# Mutational analysis of a minibinder against a Sutterella phosphatidylethanolamine-binding protein

The target was the phosphatidylethanolamine-binding protein from Sutterella.

Target sequence: MELYSKTLAQGGRIPERCAYGRLGESGETVPSDNLNPHLAWSKVPEGTRAYVVACLDDDVPTDFGELVDGELPAWQPRRRFVHWVQANVPAEVTEIAEGALSNDSKLAPGFGLAGVNDYSRGNPVEPGAVGTGYDGPCPPGIDSRHHVYRWIVAALDAELQLPEVFTWSDVAEAMKGHVLACSELQGFYSLNPRLAERAGTH

Starting minibinder sequence: MEEFKKELEELAKEAKEKGANAMLKVPLSIIGNKGEYAIFLFVDDEVHFSHNPETEITKEEAEKLLELGKEFLEEFKKFLEER

Predicted structure:
Amino acid sequence: MELYSKTLAQGGRIPERCAYGRLGESGETVPSDNLNPHLAWSKVPEGTRAYVVACLDDDVPTDFGELVDGELPAWQPRRRFVHWVQANVPAEVTEIAEGALSNDSKLAPGFGLAGVNDYSRGNPVEPGAVGTGYDGPCPPGIDSRHHVYRWIVAALDAELQLPEVFTWSDVAEAMKGHVLACSELQGFYSLNPRLAERAGTH
Amino acid sequence: MEEFKKELEELAKEAKEKGANAMLKVPLSIIGNKGEYAIFLFVDDEVHFSHNPETEITKEEAEKLLELGKEFLEEFKKFLEER
Repeated sequence: MELYSKTLAQGGRIPERCAYGRLGESGETVPSDNLNPHLAWSKVPEGTRAYVVACLDDDVPTDFGELVDGELPAWQPRRRFVHWVQANVPAEVTEIAEGALSNDSKLAPGFGLAGVNDYSRGNPVEPGAVGTGYDGPCPPGIDSRHHVYRWIVAALDAELQLPEVFTWSDVAEAMKGHVLACSELQGFYSLNPRLAERAGTH
Repeated sequence: MEEFKKELEELAKEAKEKGANAMLKVPLSIIGNKGEYAIFLFVDDEVHFSHNPETEITKEEAEKLLELGKEFLEEFKKFLEER
């Protein structure tokens, strides 16, 4: 199974329009367009019944109290942040257009089920609001790391049985033993003016 | 070290196709850590890394990763200049 994007280059900078936050003119974090990237996949395994689509950031800092030269150090403990979990995407779907599942279209029909992402912060959220479906990058502006974001498509041999309100953890557990193939794209993003200016020069 | 040379060659090929930024997945065993992998991210002249967050990395191990990443970046730059 091959995964590609017209939006993302493998190992490239994530376009600001696909982020939740971008740098304003004074270096402050301001809202961006929050669009899911274009994703398309091919060479799907025989027997595929559904897909899972996700976006994960494994670089989120856990300790904001220890700074080195005003920044969060690279070696501090990190945690996973779930930006997107879409489950039971129909087997005939092999492409998601940029922005097709974003903002007012988070619950667009024909793409399976939108799960709760970590912008919910463990609280109840309204379906289609921030904290459900795709909500893009907004890494801390004082982090010395670029964050690496992973877009994942998994082809499954069955539709998953999930709670009405579900998370990545529910999906990851439910898909055990059902994954026929898995592919990913990786991009990077930062809201640290020191890092974003250098990456933005081309 | 032989596996890293092959990976550097593939990385340089991708950089010619995609621009100066690059990612390289490496086993954490290169610094003696028992975790699975790290990802080097090369942006301009800077080296960054990401890793599975369940794997603990000490300050000393992070410094070793960054040193290795700088060595890889220098080899990568030499390859680009020769082409």

All structures were predicted, and all effects on binding were computed from them rather than measured.

## The binder's strands and second helix

The first step, p.His48Asn in the binder's third strand, was computed to be unfavorable. Histidine had rested against target His146 and Leu195. Asparagine met target Arg145 and His146 and hydrogen-bonded to the backbone of the latter, but no longer reached Leu195. The new bond apparently did not make up for the ring's broader surface, and the starting design remained the incumbent.

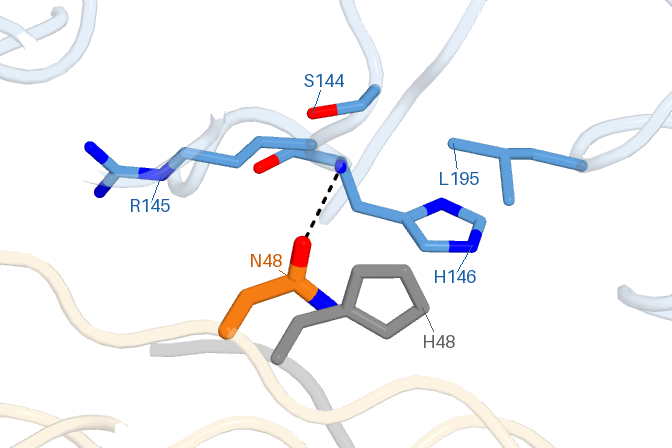
The p.His48Asn site, with the old side chain in gray, the new one in orange, and target Ser144, Arg145, His146 and Leu195 in blue. The close-ups each come from a single predicted structure, whose polar contacts are dashed; the text counts only contacts that most of the models share.

In the first strand, p.Ala22Gly was computed to be favorable and was carried forward. Neither residue made steady contact with the target. Elsewhere, binder Pro53 gained contact with target Arg80, while binder Glu46 lost its salt bridge to target Arg194. These changes did not readily explain the gain, although glycine may have let the strand settle differently.

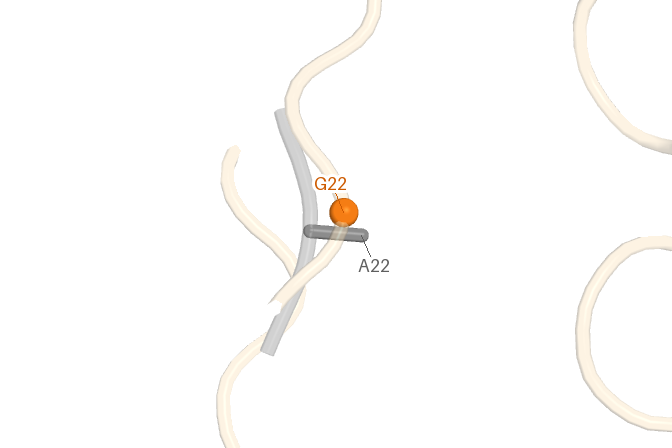
The p.Ala22Gly site, with no target residue near enough to be drawn.

The second-strand mutation p.Leu41Lys was computed to be unfavorable and was discarded. Leucine had lain against target His146 and Phe188. Lysine hydrogen-bonded to the His146 backbone and touched target Val148, but left Phe188. A charged side chain probably suited this largely nonpolar patch less well.

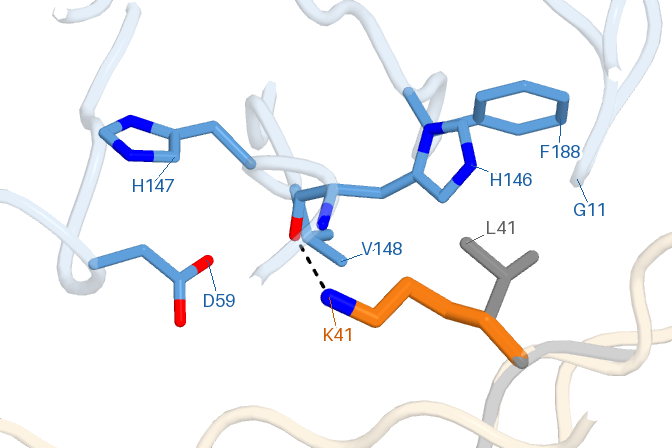
The p.Leu41Lys site beside target His146, Val148 and Phe188.

An unfavorable effect was computed for p.Lys59Val, in the second helix, so lysine stayed. Both residues touched target Trp75, but contacts were lost between binder His48 and target Leu195 and between binder Pro53 and target Arg80. A long, flexible lysine can lie along an indole ring, whereas the short valine may have required the binder to adjust.

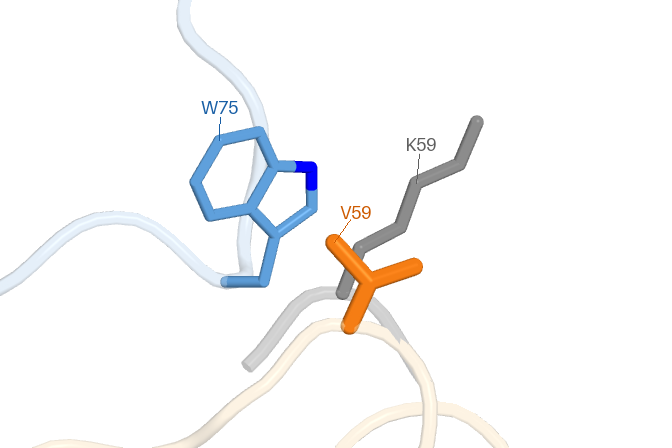
The p.Lys59Val site beside target Trp75.

Back in the second strand, p.Leu41Trp was computed to be strongly unfavorable and was rejected. Like lysine, tryptophan contacted target His146 and Val148 but not Phe188, and binder Met23 also parted from target Gly187 and Phe188. Hydrophobicity alone thus seemed insufficient, and the bulky ring may have crowded its neighbors.

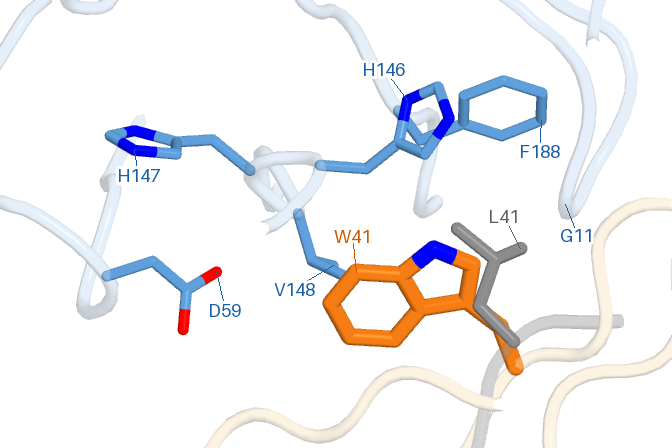
The p.Leu41Trp site with target His146, Val148 and Phe188.

The pair p.Phe49Tyr + p.Thr55Asp, in the third strand and the following loop, was computed to be favorable and entered the incumbent. Tyrosine preserved the main-chain hydrogen bond to target Arg145 and, where phenylalanine had simply touched target Ala74, formed a hydrogen bond to its backbone. The salt bridge from binder Glu46 to target Arg194 also returned. Binder position 55 had no steady contact before or after, making the new hydroxyl a plausible cause, but neither mutation was tested alone.

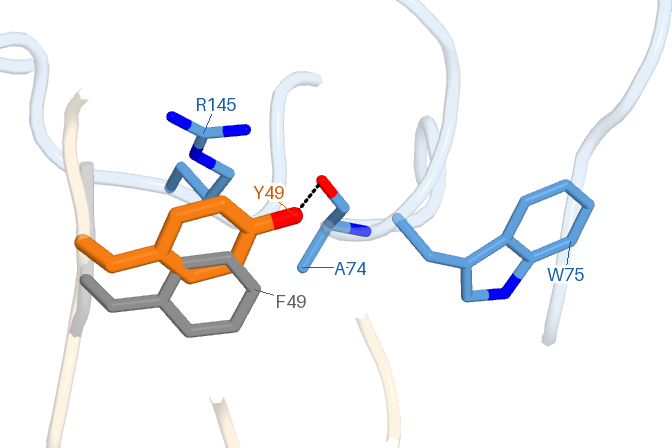
The p.Phe49Tyr site with target Ala74, Trp75 and Arg145.

For p.Leu41Val + p.Glu46Val, in the second and third strands, the computed effect was strongly unfavorable, and neither was kept. The shorter binder Val41 retained target Phe188 but lost His146, while binder Val46 gave up the salt bridges to target Arg194 and Arg198. Reduced packing and lost charge pairing could each have contributed.

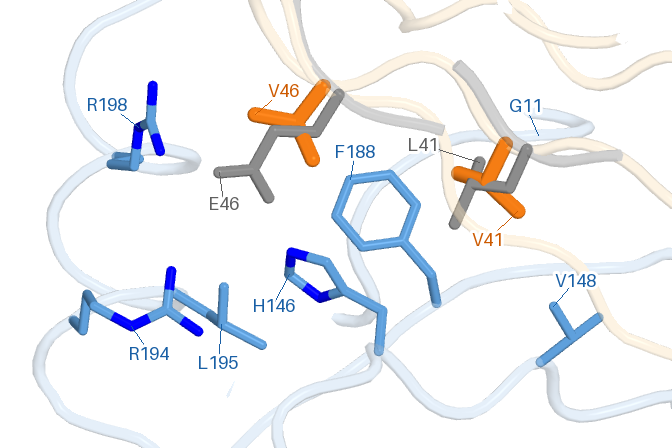
The p.Leu41Val + p.Glu46Val sites with target His146, Phe188, Arg194 and Arg198.

## The interface loops and the length of the second helix

The loop mutations p.Asn21Trp + p.Asn52Gln were computed to be neutral, leaving the incumbent in place. Tryptophan maintained contact with target Phe188, spread over target Gly11 and Gly12, and hydrogen-bonded to the Gly11 backbone. Glutamine, like the asparagine it replaced, only grazed target Asp58 and Arg80. Binder Met23 regained target Phe188 as binder Val43 lost target His146, so gains and losses may have canceled.

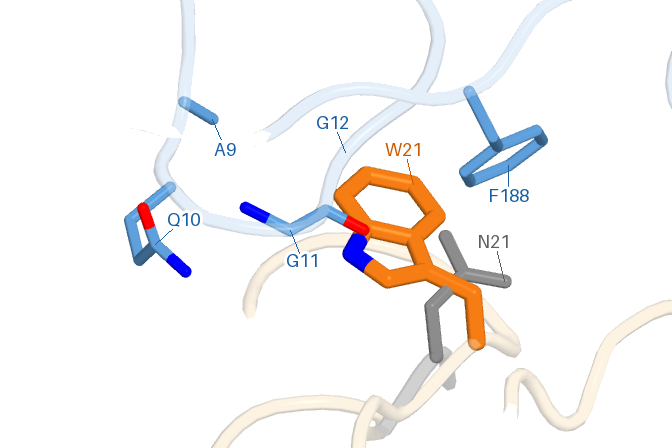
The p.Asn21Trp site near target Gly11, Gly12 and Phe188.

Toward the end of the second helix, p.Phe79Leu was computed to make essentially no difference and was not adopted. Neither side chain steadily engaged the target. Binder Met23 again recovered its contact with target Phe188, without evident benefit.

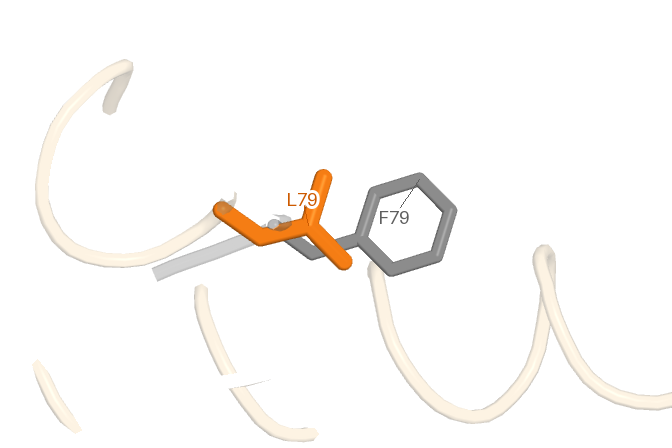
The p.Phe79Leu site, with no target residue close enough to be shown.

One helical turn earlier, p.Phe76Tyr was computed to be favorable and gave the new incumbent. This position also lacked steady target contact with either residue. Binder Met23 regained target Phe188, but the same had happened in the preceding neutral steps, so the contacts did not account for the result. An effect on the binder's own fold was possible.

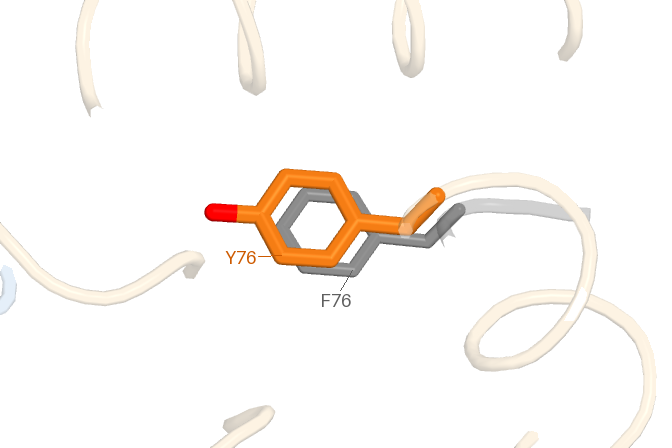
The p.Phe76Tyr site, with no target residue within drawing range.

In the same helix, p.Leu66Trp was computed to be strongly unfavorable and was dropped. Leucine had only brushed target Ala74, whereas tryptophan pressed against it. Binder Tyr49 lost its hydrogen bond to that alanine, binder Lys59 left target Trp75, and binder Met23 left target Phe188. The large ring seemed to have made its contact at the expense of established ones.

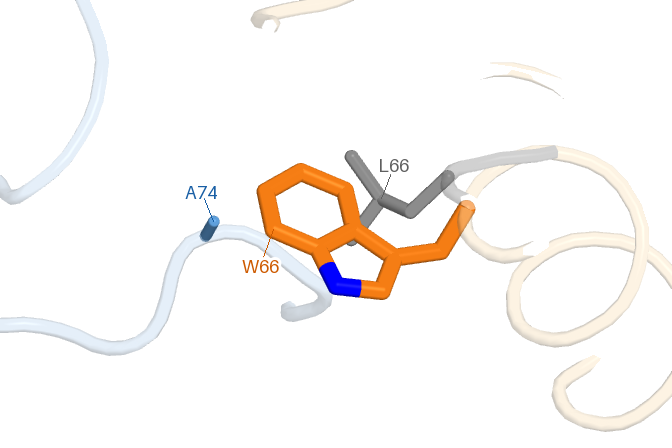
The p.Leu66Trp site beside target Ala74.

## The surface around target Gly11 and Phe188

Combining p.Met23Tyr + p.Tyr49Phe, in the first and third strands, was computed to be strongly unfavorable, and the incumbent stood. Methionine had fitted among target Gly11, Val148, Gln186, Gly187 and Phe188, of which the more rigid tyrosine touched only Gln186. The reversion at binder position 49 removed the hydrogen bond to target Ala74, and binder His48 lost its bond to the backbone of target His146. The penalty could not be divided between the mutations.

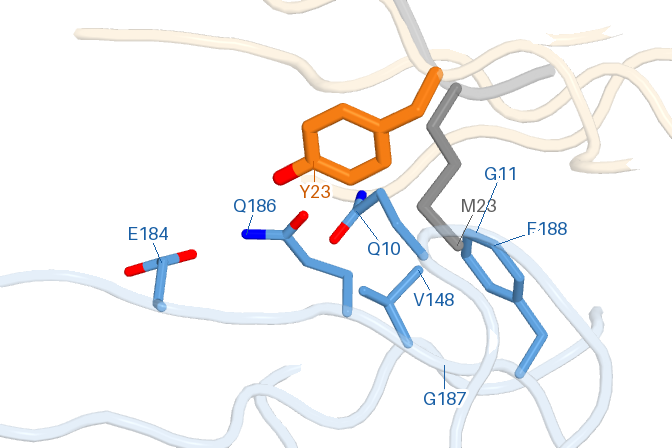
The p.Met23Tyr site among target Gly11, Val148, Gln186, Gly187 and Phe188.

A neutral result was computed for p.Asn21Ser, in the loop before the first strand, and asparagine was retained. Serine still touched target Phe188, although the main-chain hydrogen bond with target Gly11 disappeared. Together with the earlier tryptophan variant, this suggested a tolerant position.

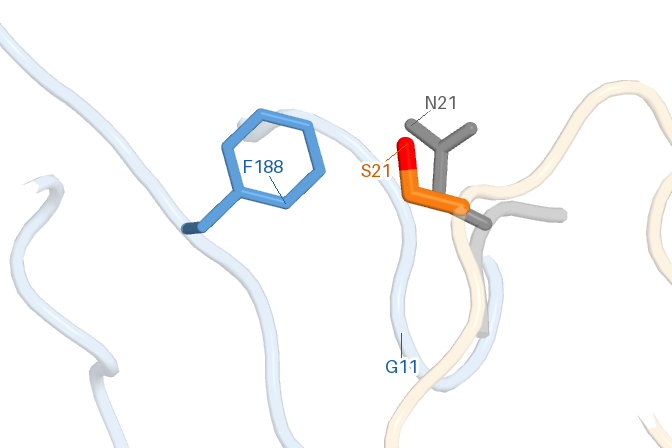
The p.Asn21Ser site with target Gly11 and Phe188.

The first-strand mutation p.Met23Lys was computed to be unfavorable and was set aside. Lysine hydrogen-bonded to target Gln186 but abandoned methionine's other partners, and the binder shifted on the target. Binder Asn21 and Leu41 both lost target Phe188, despite new contacts toward target Gln10 and Gly11. As with tyrosine, the pattern implied that this site preferred a side chain both flexible and nonpolar.

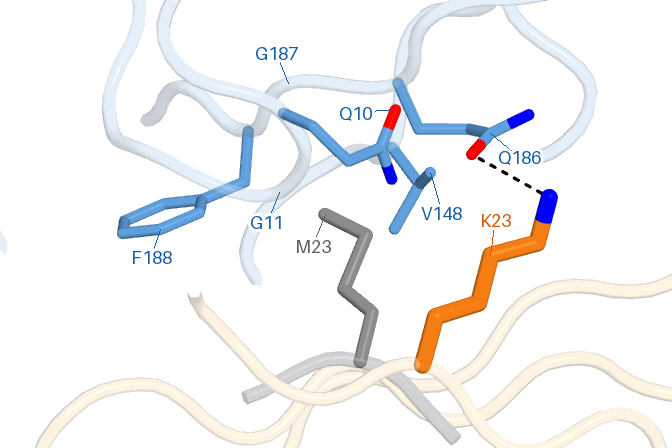
The p.Met23Lys site among target Gly11, Val148, Gln186 and Phe188.

## The surfaces around target Arg80 and Ala74

The step p.Asn52Lys + p.Leu66Tyr, in a loop and the second helix, was computed to be unfavorable and was not carried forward. Lysine remained at the fringe of target Asp58 and Arg80, and tyrosine lost leucine's marginal contact with target Ala74. A salt bridge even appeared between binder Glu54 and target Arg80, so the contacts offered little explanation.

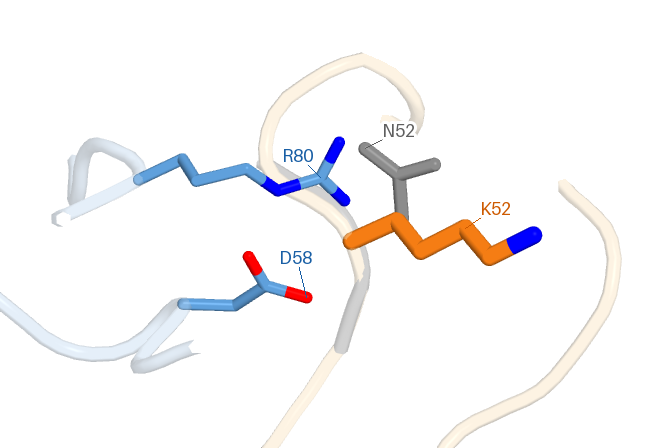
The p.Asn52Lys site near target Asp58 and Arg80.

The loop pair p.Asp44Glu + p.Pro53His was computed to be strongly unfavorable and was rejected. Glutamate still touched target Arg198 but, despite its identical charge, lacked aspartate's salt bridge. Proline had nestled against target Asp58, Arg79 and Arg80, whereas histidine scarcely reached Asp58 and Arg80. Either a misplaced carboxylate or the loss of proline's compact, rigid ring could have outweighed the contacts gained elsewhere.

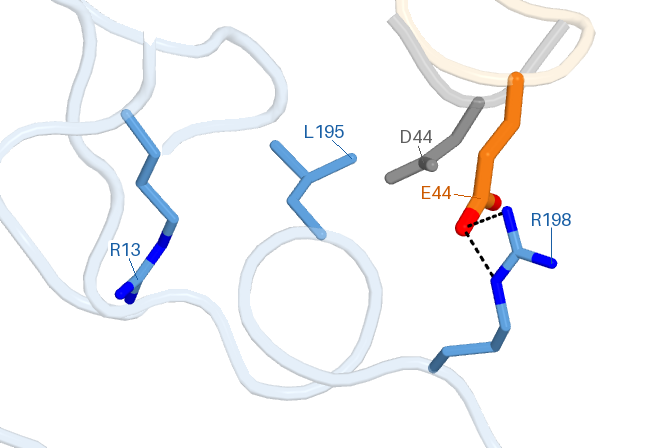
The p.Asp44Glu site with target Arg13, Leu195 and Arg198.

In the second helix, p.Leu66Val was computed to be unfavorable, so leucine was kept. Valine lost the faint contact with target Ala74, and binder Met23 separated from target Phe188. Since designs with larger and smaller residues here had all fared worse, leucine may have suited the packing of the helix itself.

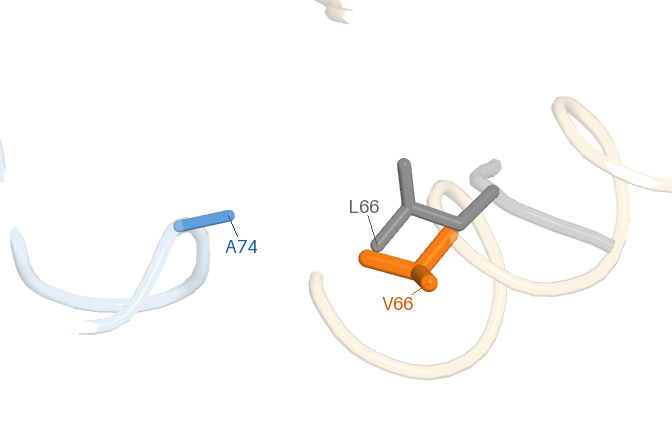
The p.Leu66Val site near target Ala74.

For p.Val43Asp + p.Tyr49Trp, in the second and third strands, the computed outcome was unfavorable, and the incumbent was unchanged. Valine had contacted target His146 and Phe188; aspartate hydrogen-bonded to the former but lost the latter. Tryptophan lay against target Ala74, Trp75 and Arg145 without tyrosine's bond to the Ala74 backbone. A charge beside a nonpolar patch, the missing hydroxyl, or both may have been responsible.

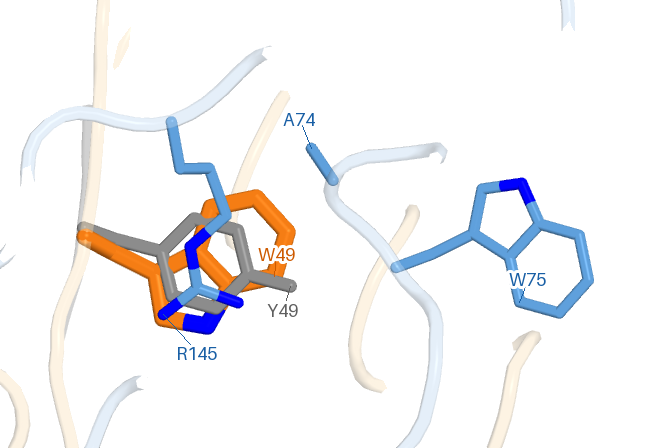
The p.Tyr49Trp site with target Ala74, Trp75 and Arg145.

## The interface as a whole

The best design carried p.Ala22Gly + p.Phe49Tyr + p.Thr55Asp + p.Phe76Tyr. It was computed to be far more favorable than the starting design, and its interface was predicted with confidence.

Final sequence: MEEFKKELEELAKEAKEKGANGMLKVPLSIIGNKGEYAIFLFVDDEVHYSHNPEDEITKEEAEKLLELGKEFLEEYKKFLEER

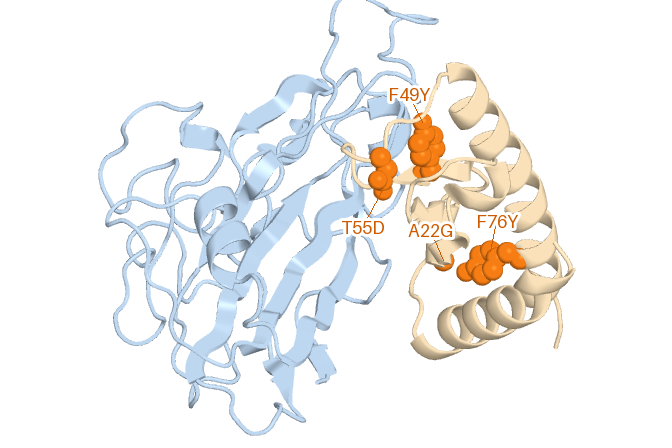
The final complex, with the target in pale blue, the binder in pale orange, and side chains differing from the start as orange spheres.

The predictions favored a binder that covered the target surface around His146, Val148 and Phe188 with moderately sized nonpolar side chains: a flexible Met23, Leu41 and Val43. Beside them, binder His48 lay against target His146 and Leu195. The preferred design added precisely placed polar contacts, with binder Asp44 and Glu46 paired with target Arg198 and Arg194, binder Tyr49 hydrogen-bonded to target Ala74 and Arg145, and the never-mutated binder Ser50 bonded to target Asp59. Binder Pro53 sat against target Asp58, Arg79 and Arg80, and binder Lys59 and Ala62 against target Trp75. The evidence for binder positions 43, 44, 46, 49 and 53 came only from paired mutations.

The predictions disfavored lysine or bulky aromatics at binder positions 23 and 41, the shorter replacements tried at 48 and 59, and every tested substitute for Leu66, whereas position 21 appeared permissive. New hydrogen bonds generally did not compensate for lost nonpolar packing. Binder Gly22 and Tyr76 each improved predicted binding without steady target contact, suggesting that the residues supporting the interface mattered alongside those that formed it.